# An antibody Fv against the adapter protein ClpS

The target is the ATP-dependent Clp protease adapter protein ClpS from Bacteroidales.

Target sequence: MPQYKEQEGTGSKTRVKDEEPDMYDVVMLNDDFTTMDFVVEVLRTVFFHNQPAAERIMLAIHKKGQSVVGTYTLDIAESKQHKAMQMAQAEGFPLRVKVQPHKG

Starting Fv, numbered sequentially along each chain: VH: EVQLLESGGGLVQPGGSLRLSCAASGFTLRTYDMSWVRQAPGKGLEWVSAIDWDGDETYYADSVKGRFTISRDNSKNTLYLQMNSLRAEDTAVYYCAKQYLFALYWGQGTLVTVSS VL: DIQMTQSPSSLSASVGDRVTITCRASQSIDFLLNWYQQKPGKAPKLLIYAADDLQSGVPSRFSGSGSGTDFTLTISSLQPEDFATYYCQQIDDNGLVTFGQGTKVEIK

Structure prediction before any mutation:
């Protein structure tokens, strides 16, 4: 089981080769204007959920105000955040998507 | 506007066969799970069969397994139910339904009567 | 398989009455329960999805509540057009669809 270890010392540090990378949650927020159909489309095309999974996540966003839609390394999480918000802006929707550190 | 229109119902003798069609408009049929649900006269709703959105998996109620086959033709945006070895207890209105957000959106229904 | 049990099987009520119908699942279905209205000779019509979300075009006198295994459909002030049979329904993670037995509501 690989362990991610980061310890800052003087000069240089040695990374353990079996460490897992830091992971980030992409969180999609509910609003009163973005349509359910559009959210399902984004979940399928940007976050690659199958249809039933996308529908379940969309309902969770609606019921709970937000939901994690995927967990990735930071660069991938930010890329998907930007793509989702770009699609929303193109349709005139105020969809908010945020990236935050993943807590197990 | 989402619409589902069933056809192909009618009178058939026991042991006979019938194929029901469900024409979809206002949405692309292949992107959704689809079901057939039936209702015998004066009775409640009974699920019959379902097909996954990608067409890989089909599901059947025990009462129809081996006799009924669900299929779809995505080029015609149409769902089918092939019913073989029909029995009197298969007499019902048959509804086509689109599954979305874990709910069902219904067609108008088509009557199948299995009688000597 | 998840079994859905509705009660009562039928009821009679007057215009203006509050009507309550219950549905119980044999195991937890979270909030994934739907309610349908069916009038004689017509297809079922979705009233409520996800336990308490009102379908577009459905009058606000209809409401749903519950989660887990116990769910309720309420008609706050019964109208003559609400004469119908009501069904609860769920779809499990394997795509299996299950309906309650139905509740027939008759207007006195």
């Amino acid at each position: 089981m690989p362990q991610y270890k980061e310890q800052e010392g003087t000069g240089s540090k040695t990374r353990v080769k079996d460490e897992e990378p830091d992971m980030y949650d992409v969180v999609m927020l509910n609003d009163d204007f973005t349509t359910m159909d559009f959210v399902v489309e984004v979940l399928r095309t940007v976050f690659f959920h199958n249809q039933p999974a996308a529908e379940r996540i969309m309902l969770a966003i609606h019921k709970k105000g937000q939901s994690v839609v995927g967990t990735y390394t930071l660069d991938i999480a930010e890329s998907k955040q930007h793509k989702a918000m770009q699609m929303a802006q193109a349709e005139g929707f105020p969809l908010r998507v945020k990236v935050q550190p993943h807590k197990g | 506007e989402v619409q589902l229109l069933e056809s192909g119902g009618g009178l058939v003798q026991p042991g006979g066969s019938l194929r029901l069609s469900c024409a979809a408009s206002g949405f692309t049929l292949r992107t959704y799970d689809m079901s057939w649900v039936r209702q015998a006269p004066g009775k409640g709703l009974e699920w019959v069969s379902a097909i996954d959105w990608d067409g890989d998996e089909t599901y059947y109620a025990d009462s129809v397994k081996g006799r009924f086959t669900i299929s779809r033709d995505n080029s015609k945006n149409t769902l089918y139910l092939q019913m073989n070895s029909l029995r009197a207890e298969d007499t019902a209105v048959y509804y086509c339904a689109k599954q979305y957000l874990f709910a069902l959106y219904w067609g108008q229904g088509t009557l199948v009567t299995v009688s000597s | 398989d998840i079994q859905m049990t509705q009660s009562p099987s039928s009821l009679s009520a007057s215009v203006g009455d509050r009507v309550t119908i219950t549905c119980r699942a044999s195991q937890s279905i979270d909030f994934l329960l739907n309610w349908y209205q069916q009038k004689p000779g017509k297809a079922p019509k979705l009233l409520i999805y996800a336990a308490d979300d009102l379908q577009s075009g459905v009058p606000s006198r209809f409401s749903g509540s519950g989660s887990g295994t116990d769910f309720t459909l309420t008609i706050s002030s019964l109208q003559p057009e609400d004469f119908a049979t009501y069904y609860c329904q769920q779809i499990d993670d394997n795509g299996l669809v299950t309906f309650g037995q139905g509740t027939k509501v008759e207007i006195k």

Every structure here is generated by a model, and every effect on binding is predicted by scoring those structures, not measured.

## The light-chain loops and heavy-chain CDR-H3

Round 1 makes the light-chain substitution D53W in CDR-L2, and the variant scores below the starting design. The aspartate hydrogen-bonds to the target's H62 and forms a salt bridge with its K63. Tryptophan gives up these polar contacts and lies against the target's M36, L59 and H62. The large ring apparently does not repay what it replaces.

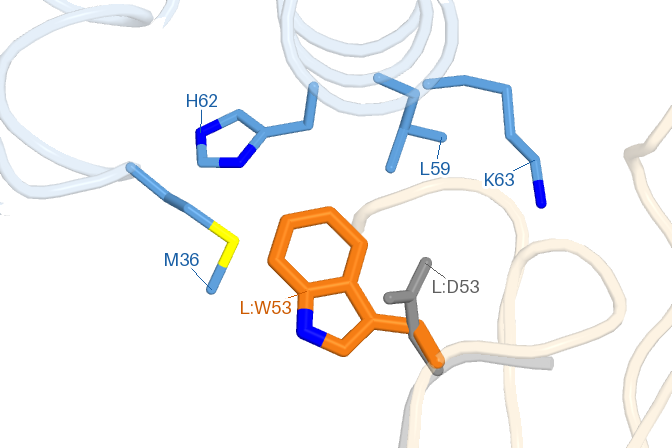
Light-chain D53W beside target M36, L59, H62 and K63, with the old side chain gray, the new one orange and the target's residues blue. Only one of the repeated predictions is pictured each time, with dashes for its possible hydrogen bonds; a bond that most other predictions lack is treated as absent in the text.

Round 2 combines heavy-chain Y100I with light-chain D52E, and the predicted effect is strongly negative. In the running best, Y100 in CDR-H3 hydrogen-bonds to the target's D37 and rests on its E55, while D52 pairs with the target's K63. The variant cannot be placed reliably on the target. Isoleucine has no hydroxyl to donate, and glutamate moves the charge outward, so either change could be responsible.

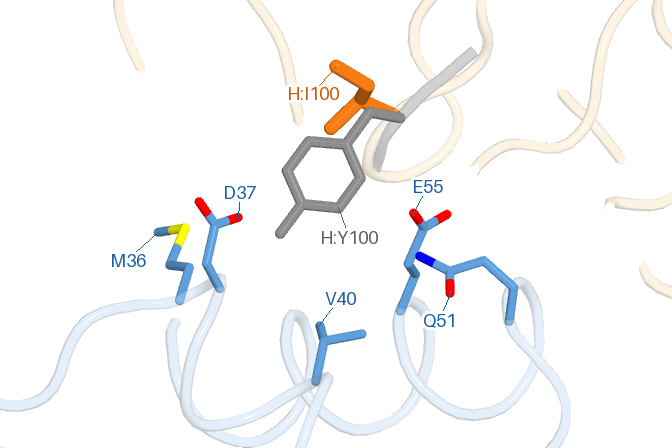
Heavy-chain Y100I with target M36, D37, V40, Q51 and E55.

In round 3, light-chain L32Y in CDR-L1 scores about level with the running best and is not kept. Leucine only grazes the target's R56 and L59. Tyrosine presses against both and hydrogen-bonds to R56, and light-chain D53 settles closer against the target's H62. Additional contacts, then, do not guarantee a better prediction.

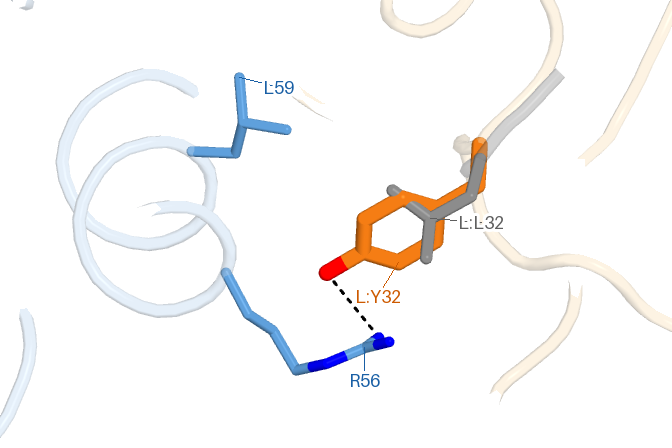
Light-chain L32Y with target R56 and L59.

Round 4 pairs light-chain D30R and D53L, giving a far poorer predicted binder. D30 has no lasting contact with the target, whereas D53 engages the target's H62 and K63, and the variant has no dependable binding pose. Together the substitutions remove negative charge and add positive charge near a basic surface. That may be the trouble, though their effects cannot be separated.

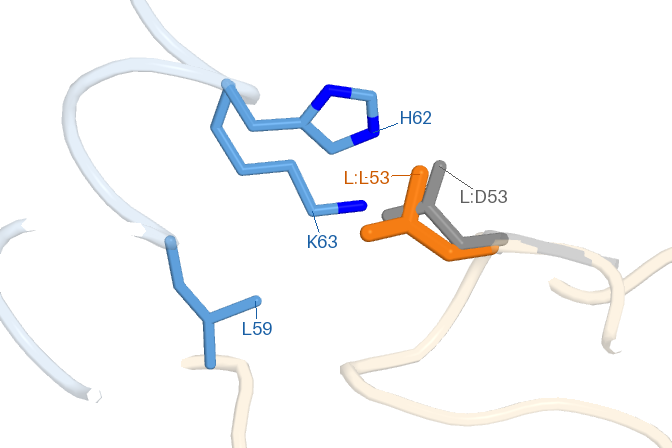
Light-chain D53L with target L59, H62 and K63, the variant laid onto the earlier design's pose.

Light-chain F31D, in round 5, is inferior by the score. This CDR-L1 phenylalanine covers the target's L59 and K63, but aspartate merely brushes K63 and makes no salt bridge. A lysine has a long hydrocarbon stem as well as a charged tip, and this position seems better suited to covering that stem and the nearby leucine.

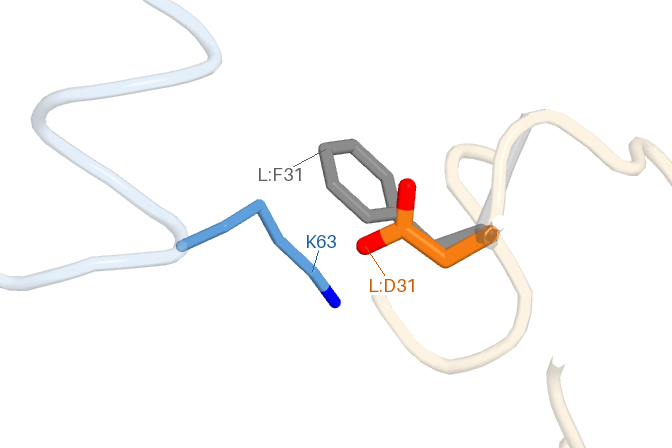
Light-chain F31D with target K63, the old binder laid onto the new pose.

## The rim and the surface around target L59

Round 6 tries heavy-chain T31A in CDR-H1, and the predicted effect is essentially neutral. Threonine and alanine alike only skim the target's Q51, so the threonine's hydroxyl and methyl groups probably contribute little. The starting design remains the running best.

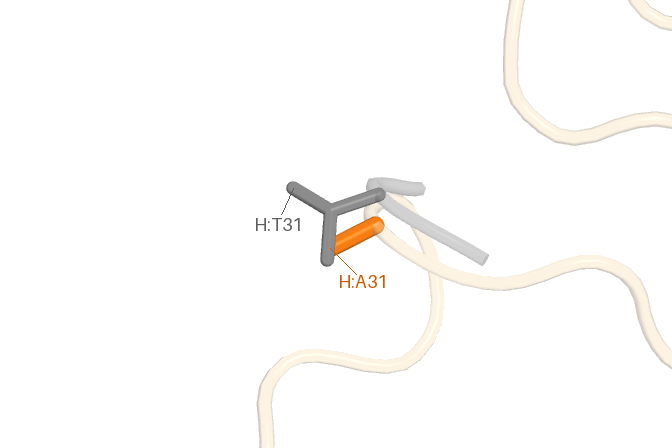
Heavy-chain T31A, with no target residue close enough to be drawn.

With heavy-chain F102I, round 7 yields a poorer predicted binder. The CDR-H3 phenylalanine lies against the target's E55 and R56. Isoleucine leaves both and meets the target's L59, while heavy-chain L101 picks up the target's M36. A flat aromatic face plausibly covers those long charged side chains better than a short, branched group can.

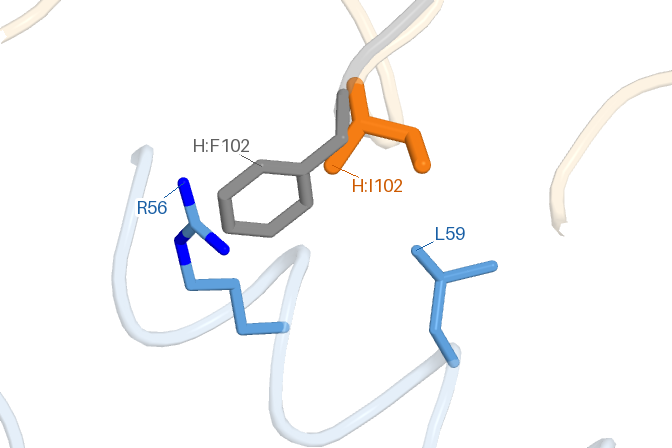
Heavy-chain F102I with target R56 and L59, the old binder laid onto the new pose.

In round 8, light-chain D30N scores below the running best. Neither residue holds a consistent contact with the target, so the contacts do not explain the result. The substitution removes a charge while nearly preserving shape, which suggests a longer-range attraction between the aspartate and the target's basic residues.

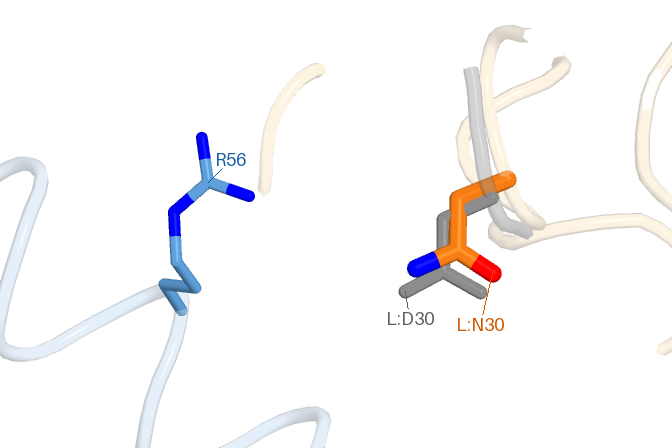
Light-chain D30N with target R56.

Round 9 joins heavy-chain F102I to light-chain Y49L, and the predicted effect is negative. Isoleucine again exchanges the target's E55 and R56 for its L59. At framework position 49, faint contact with the target's M36 and L59 becomes faint contact with its L59 and K63. Light-chain F31 gains the target's A60 and K64, and light-chain I91 forms a backbone hydrogen bond to the target's R56. Since F102I scores lower on its own, this round says little about Y49L.

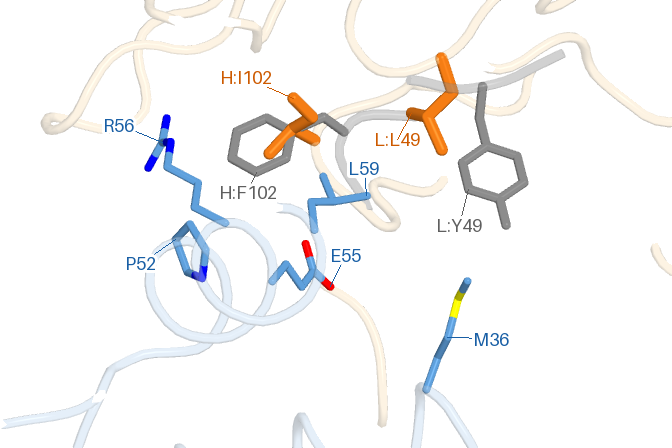
Heavy-chain F102I and light-chain Y49L with target M36, P52, E55, R56 and L59.

Heavy-chain L101N in CDR-H3, the substitution of round 10, is inferior by the score. Leucine sits against the target's E55, M58 and L59, and its backbone hydrogen-bonds to E55. Asparagine keeps the backbone bond but loses the packing. Because the two residues are similar in size, the likely lesson is that this helical surface favors a nonpolar partner.

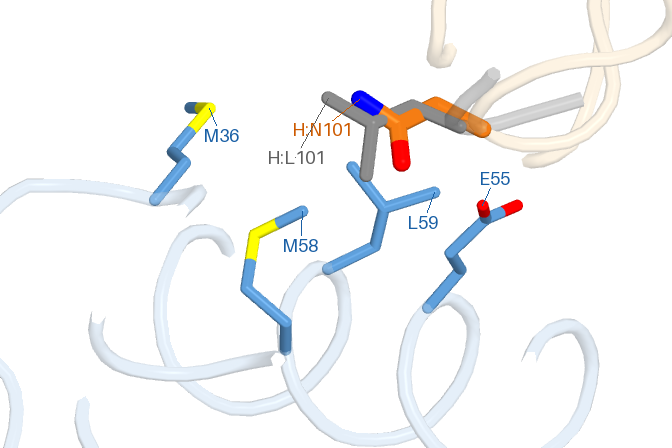
Heavy-chain L101N with target M36, E55, M58 and L59.

## The heavy-chain contacts, from target R44 to M58

Round 11 introduces heavy-chain W53M and light-chain I91M, and the pair scores above the running best. In CDR-H2, tryptophan rests on the target's Q51, and the slimmer, more flexible methionine reaches the target's R44 as well. Position 91 in CDR-L3 has no regular target contact before or after. The new reach may help, but so might a subtle change in light-chain packing, and neither substitution is tested alone. Both are carried forward.

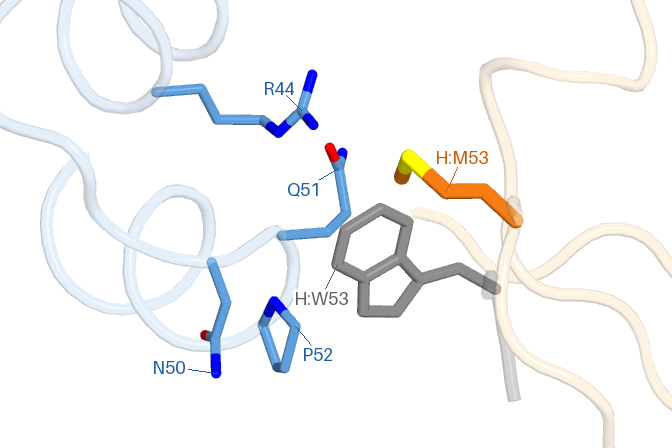
Heavy-chain W53M with target R44, N50, Q51 and P52.

In round 12, heavy-chain L101F gives a better predicted binder. Phenylalanine retains the leucine's contacts with the target's E55, M58 and L59, including the backbone hydrogen bond, and extends to the target's M36 and V40. Next door, heavy-chain Y100 shifts its packing from the target's E55 to its D37. The ring appears to fill a hydrophobic patch that leucine covers only in part, and this variant becomes the running best.

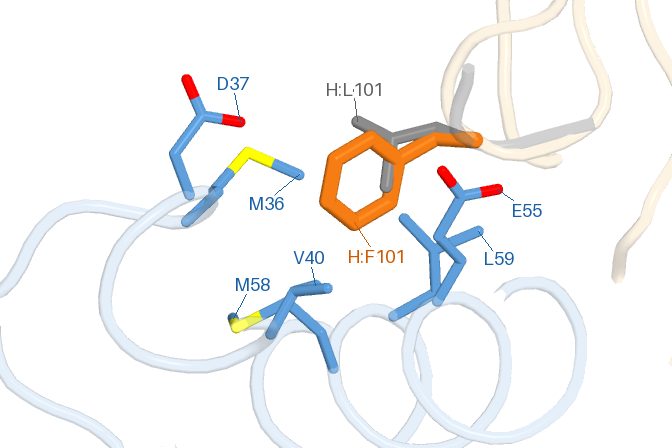
Heavy-chain L101F with target M36, D37, V40, E55, M58 and L59.

## The target helix from R56 to K63

Round 13 brings together light-chain L32Y and D53W, and the variant is greatly inferior by the score. Tyrosine turns a glancing contact into packing on the target's R56 and a hydrogen bond to its backbone. Tryptophan replaces polar bonds to the target's H62 and K63 with packing. Heavy-chain D33 gains the target's Q51, and light-chain D30 pairs with the target's K64. However, heavy-chain Y100 stops packing against the target's D37, and heavy-chain F102 moves from the target's P52 and E55 to its L59. The added light-chain bulk may be unseating CDR-H3.

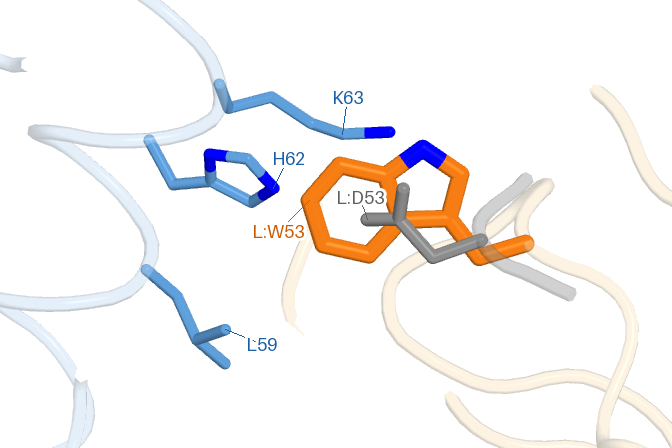
Light-chain D53W with target L59, H62 and K63.

Round 14 makes light-chain D53P, and the predicted effect is positive. Proline cannot keep the aspartate's hydrogen bond to the target's H62 or salt bridge to its K63, but it nestles against both residues. Light-chain Y49 now packs against that histidine and hydrogen-bonds to it. The gain comes despite heavy-chain M53 leaving the target's Q51 and heavy-chain F101 losing its backbone bond to the target's E55.

Position 53 of the light chain therefore does not require a charge. A compact ring may stiffen the loop and leave Y49 room to engage, where tryptophan would crowd it. D53P joins the running best.

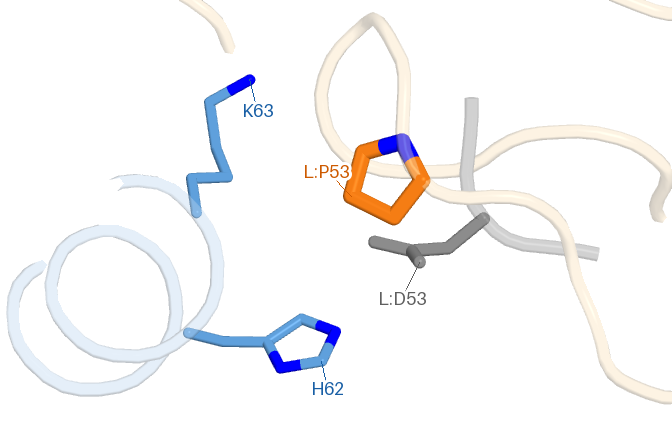
Light-chain D53P with target H62 and K63.

Light-chain L32Y and Y49R, combined in round 15, score far below the running best. L32 by now packs against the target's R56, and tyrosine keeps that contact while adding a hydrogen bond to the arginine's backbone. R49 abandons the tyrosine's hold on the target's L59 and H62, only grazing its M36 and L59.

The pose shifts, and heavy-chain F102 loses the target's P52, E55 and R56. Heavy-chain M53 and F101 regain the contacts they lost in round 14, and light-chain D30 pairs with the target's K64, but this does not compensate. An arginine near a basic helix is a plausible liability, though L32Y may share the blame.

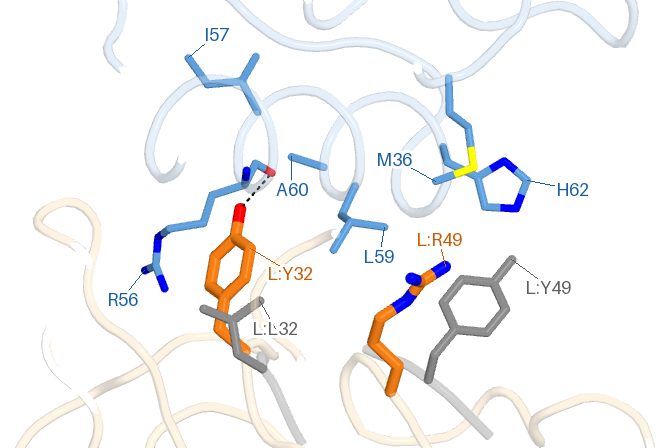
Light-chain L32Y and Y49R with target M36, R56, I57, L59, A60 and H62.

## CDR-H3 and the surrounding loops

Round 16 reverses an earlier substitution with heavy-chain F101L, producing a poorer predicted binder. Leucine restores the backbone hydrogen bond to the target's E55 but no longer reaches its M36 or V40. Heavy-chain Y100 shifts its packing from the target's D37 back to E55. Light-chain Y49 picks up the target's M36, and light-chain L32 loses the target's R56. Read alongside rounds 10 and 12, this suggests that nonpolar coverage matters more here than the backbone bond.

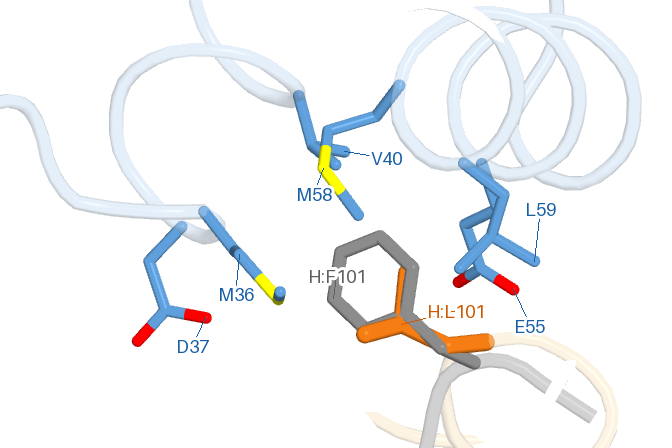
Heavy-chain F101L with target M36, D37, V40, E55, M58 and L59.

In round 17, heavy-chain L29I with light-chain L32Y has a large negative predicted effect. Position 29 in CDR-H1 makes no sustained target contact in either form. Y32 hydrogen-bonds to the backbone of the target's R56 and adds packing on its L59. Light-chain F31 gains the target's K64, and light-chain M91 forms a backbone bond to the target's R56. Meanwhile, light-chain Y49 and P53 lose their packing against the target's H62 and K63, respectively. Tyrosine, neutral in the starting design, may now disturb that fit, although an indirect effect of L29I is also possible.

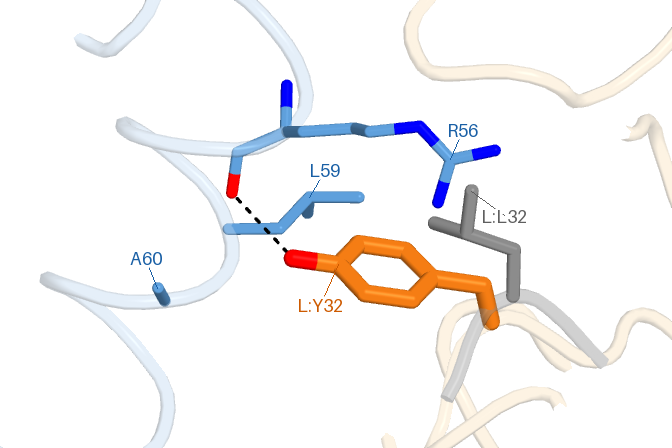
Light-chain L32Y with target R56, L59 and A60.

Round 18 combines heavy-chain Q99I with light-chain P53W, and the variant is inferior by the score. Neither residue at CDR-H3 position 99 engages the target consistently. Tryptophan, like proline, lies against the target's H62 and K63, but light-chain Y49 loses its packing on the target's L59 and H62 along with its hydrogen bond. This fits the idea that bulk at position 53 crowds Y49, though Q99I may contribute.

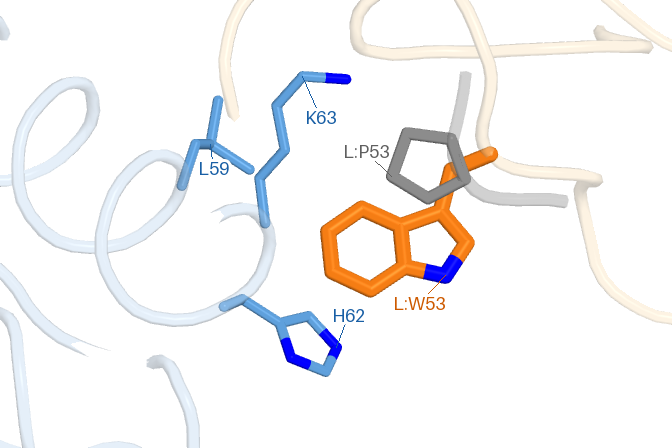
Light-chain P53W with target L59, H62 and K63.

## What this target wants from a binder

The best design overall is that of round 14, a far better predicted binder than the start, with a confidently modelled interface. It carries heavy-chain W53M and L101F together with light-chain I91M and D53P.

Final design: VH: EVQLLESGGGLVQPGGSLRLSCAASGFTLRTYDMSWVRQAPGKGLEWVSAIDMDGDETYYADSVKGRFTISRDNSKNTLYLQMNSLRAEDTAVYYCAKQYFFALYWGQGTLVTVSS VL: DIQMTQSPSSLSASVGDRVTITCRASQSIDFLLNWYQQKPGKAPKLLIYAADPLQSGVPSRFSGSGSGTDFTLTISSLQPEDFATYYCQQMDDNGLVTFGQGTKVEIK

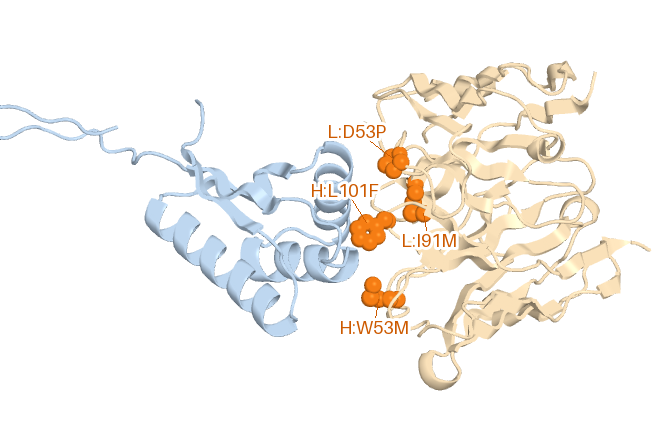
The whole final complex, with the target pale blue, the binder pale orange and the side chains that differ from the start as orange spheres.

The predictions favor an aromatic CDR-H3 laid across the target's helices. Heavy-chain position 101 does best with a large nonpolar ring covering the target's M36, V40, E55, M58 and L59. Heavy-chain position 102 prefers phenylalanine to isoleucine, lying over the target's P52, E55, R56 and L59. Heavy-chain Y100 supplies a hydrogen bond to the target's D37, although it is never changed alone.

On the light chain, the predictions favor aromatic F31 against the target's L59, A60 and K63, and a compact proline at 53, with Y49 free to engage the target's H62. Leucine suffices at light-chain position 32. Acidic residues complete the site: light-chain D52 pairs with the target's K63, light-chain D93 pairs with the target's R56, and light-chain D30 is preferred to asparagine even without a direct contact. The new methionines are supported only as a pair.

The predictions disfavor small polar residues at heavy-chain 101 or light-chain 31, and tryptophan at light-chain 53. New light-chain arginines and tyrosine at light-chain 32 also call for caution, though their poor results come only in combinations. Against this target, an added contact seems most useful when it leaves the neighboring packing intact.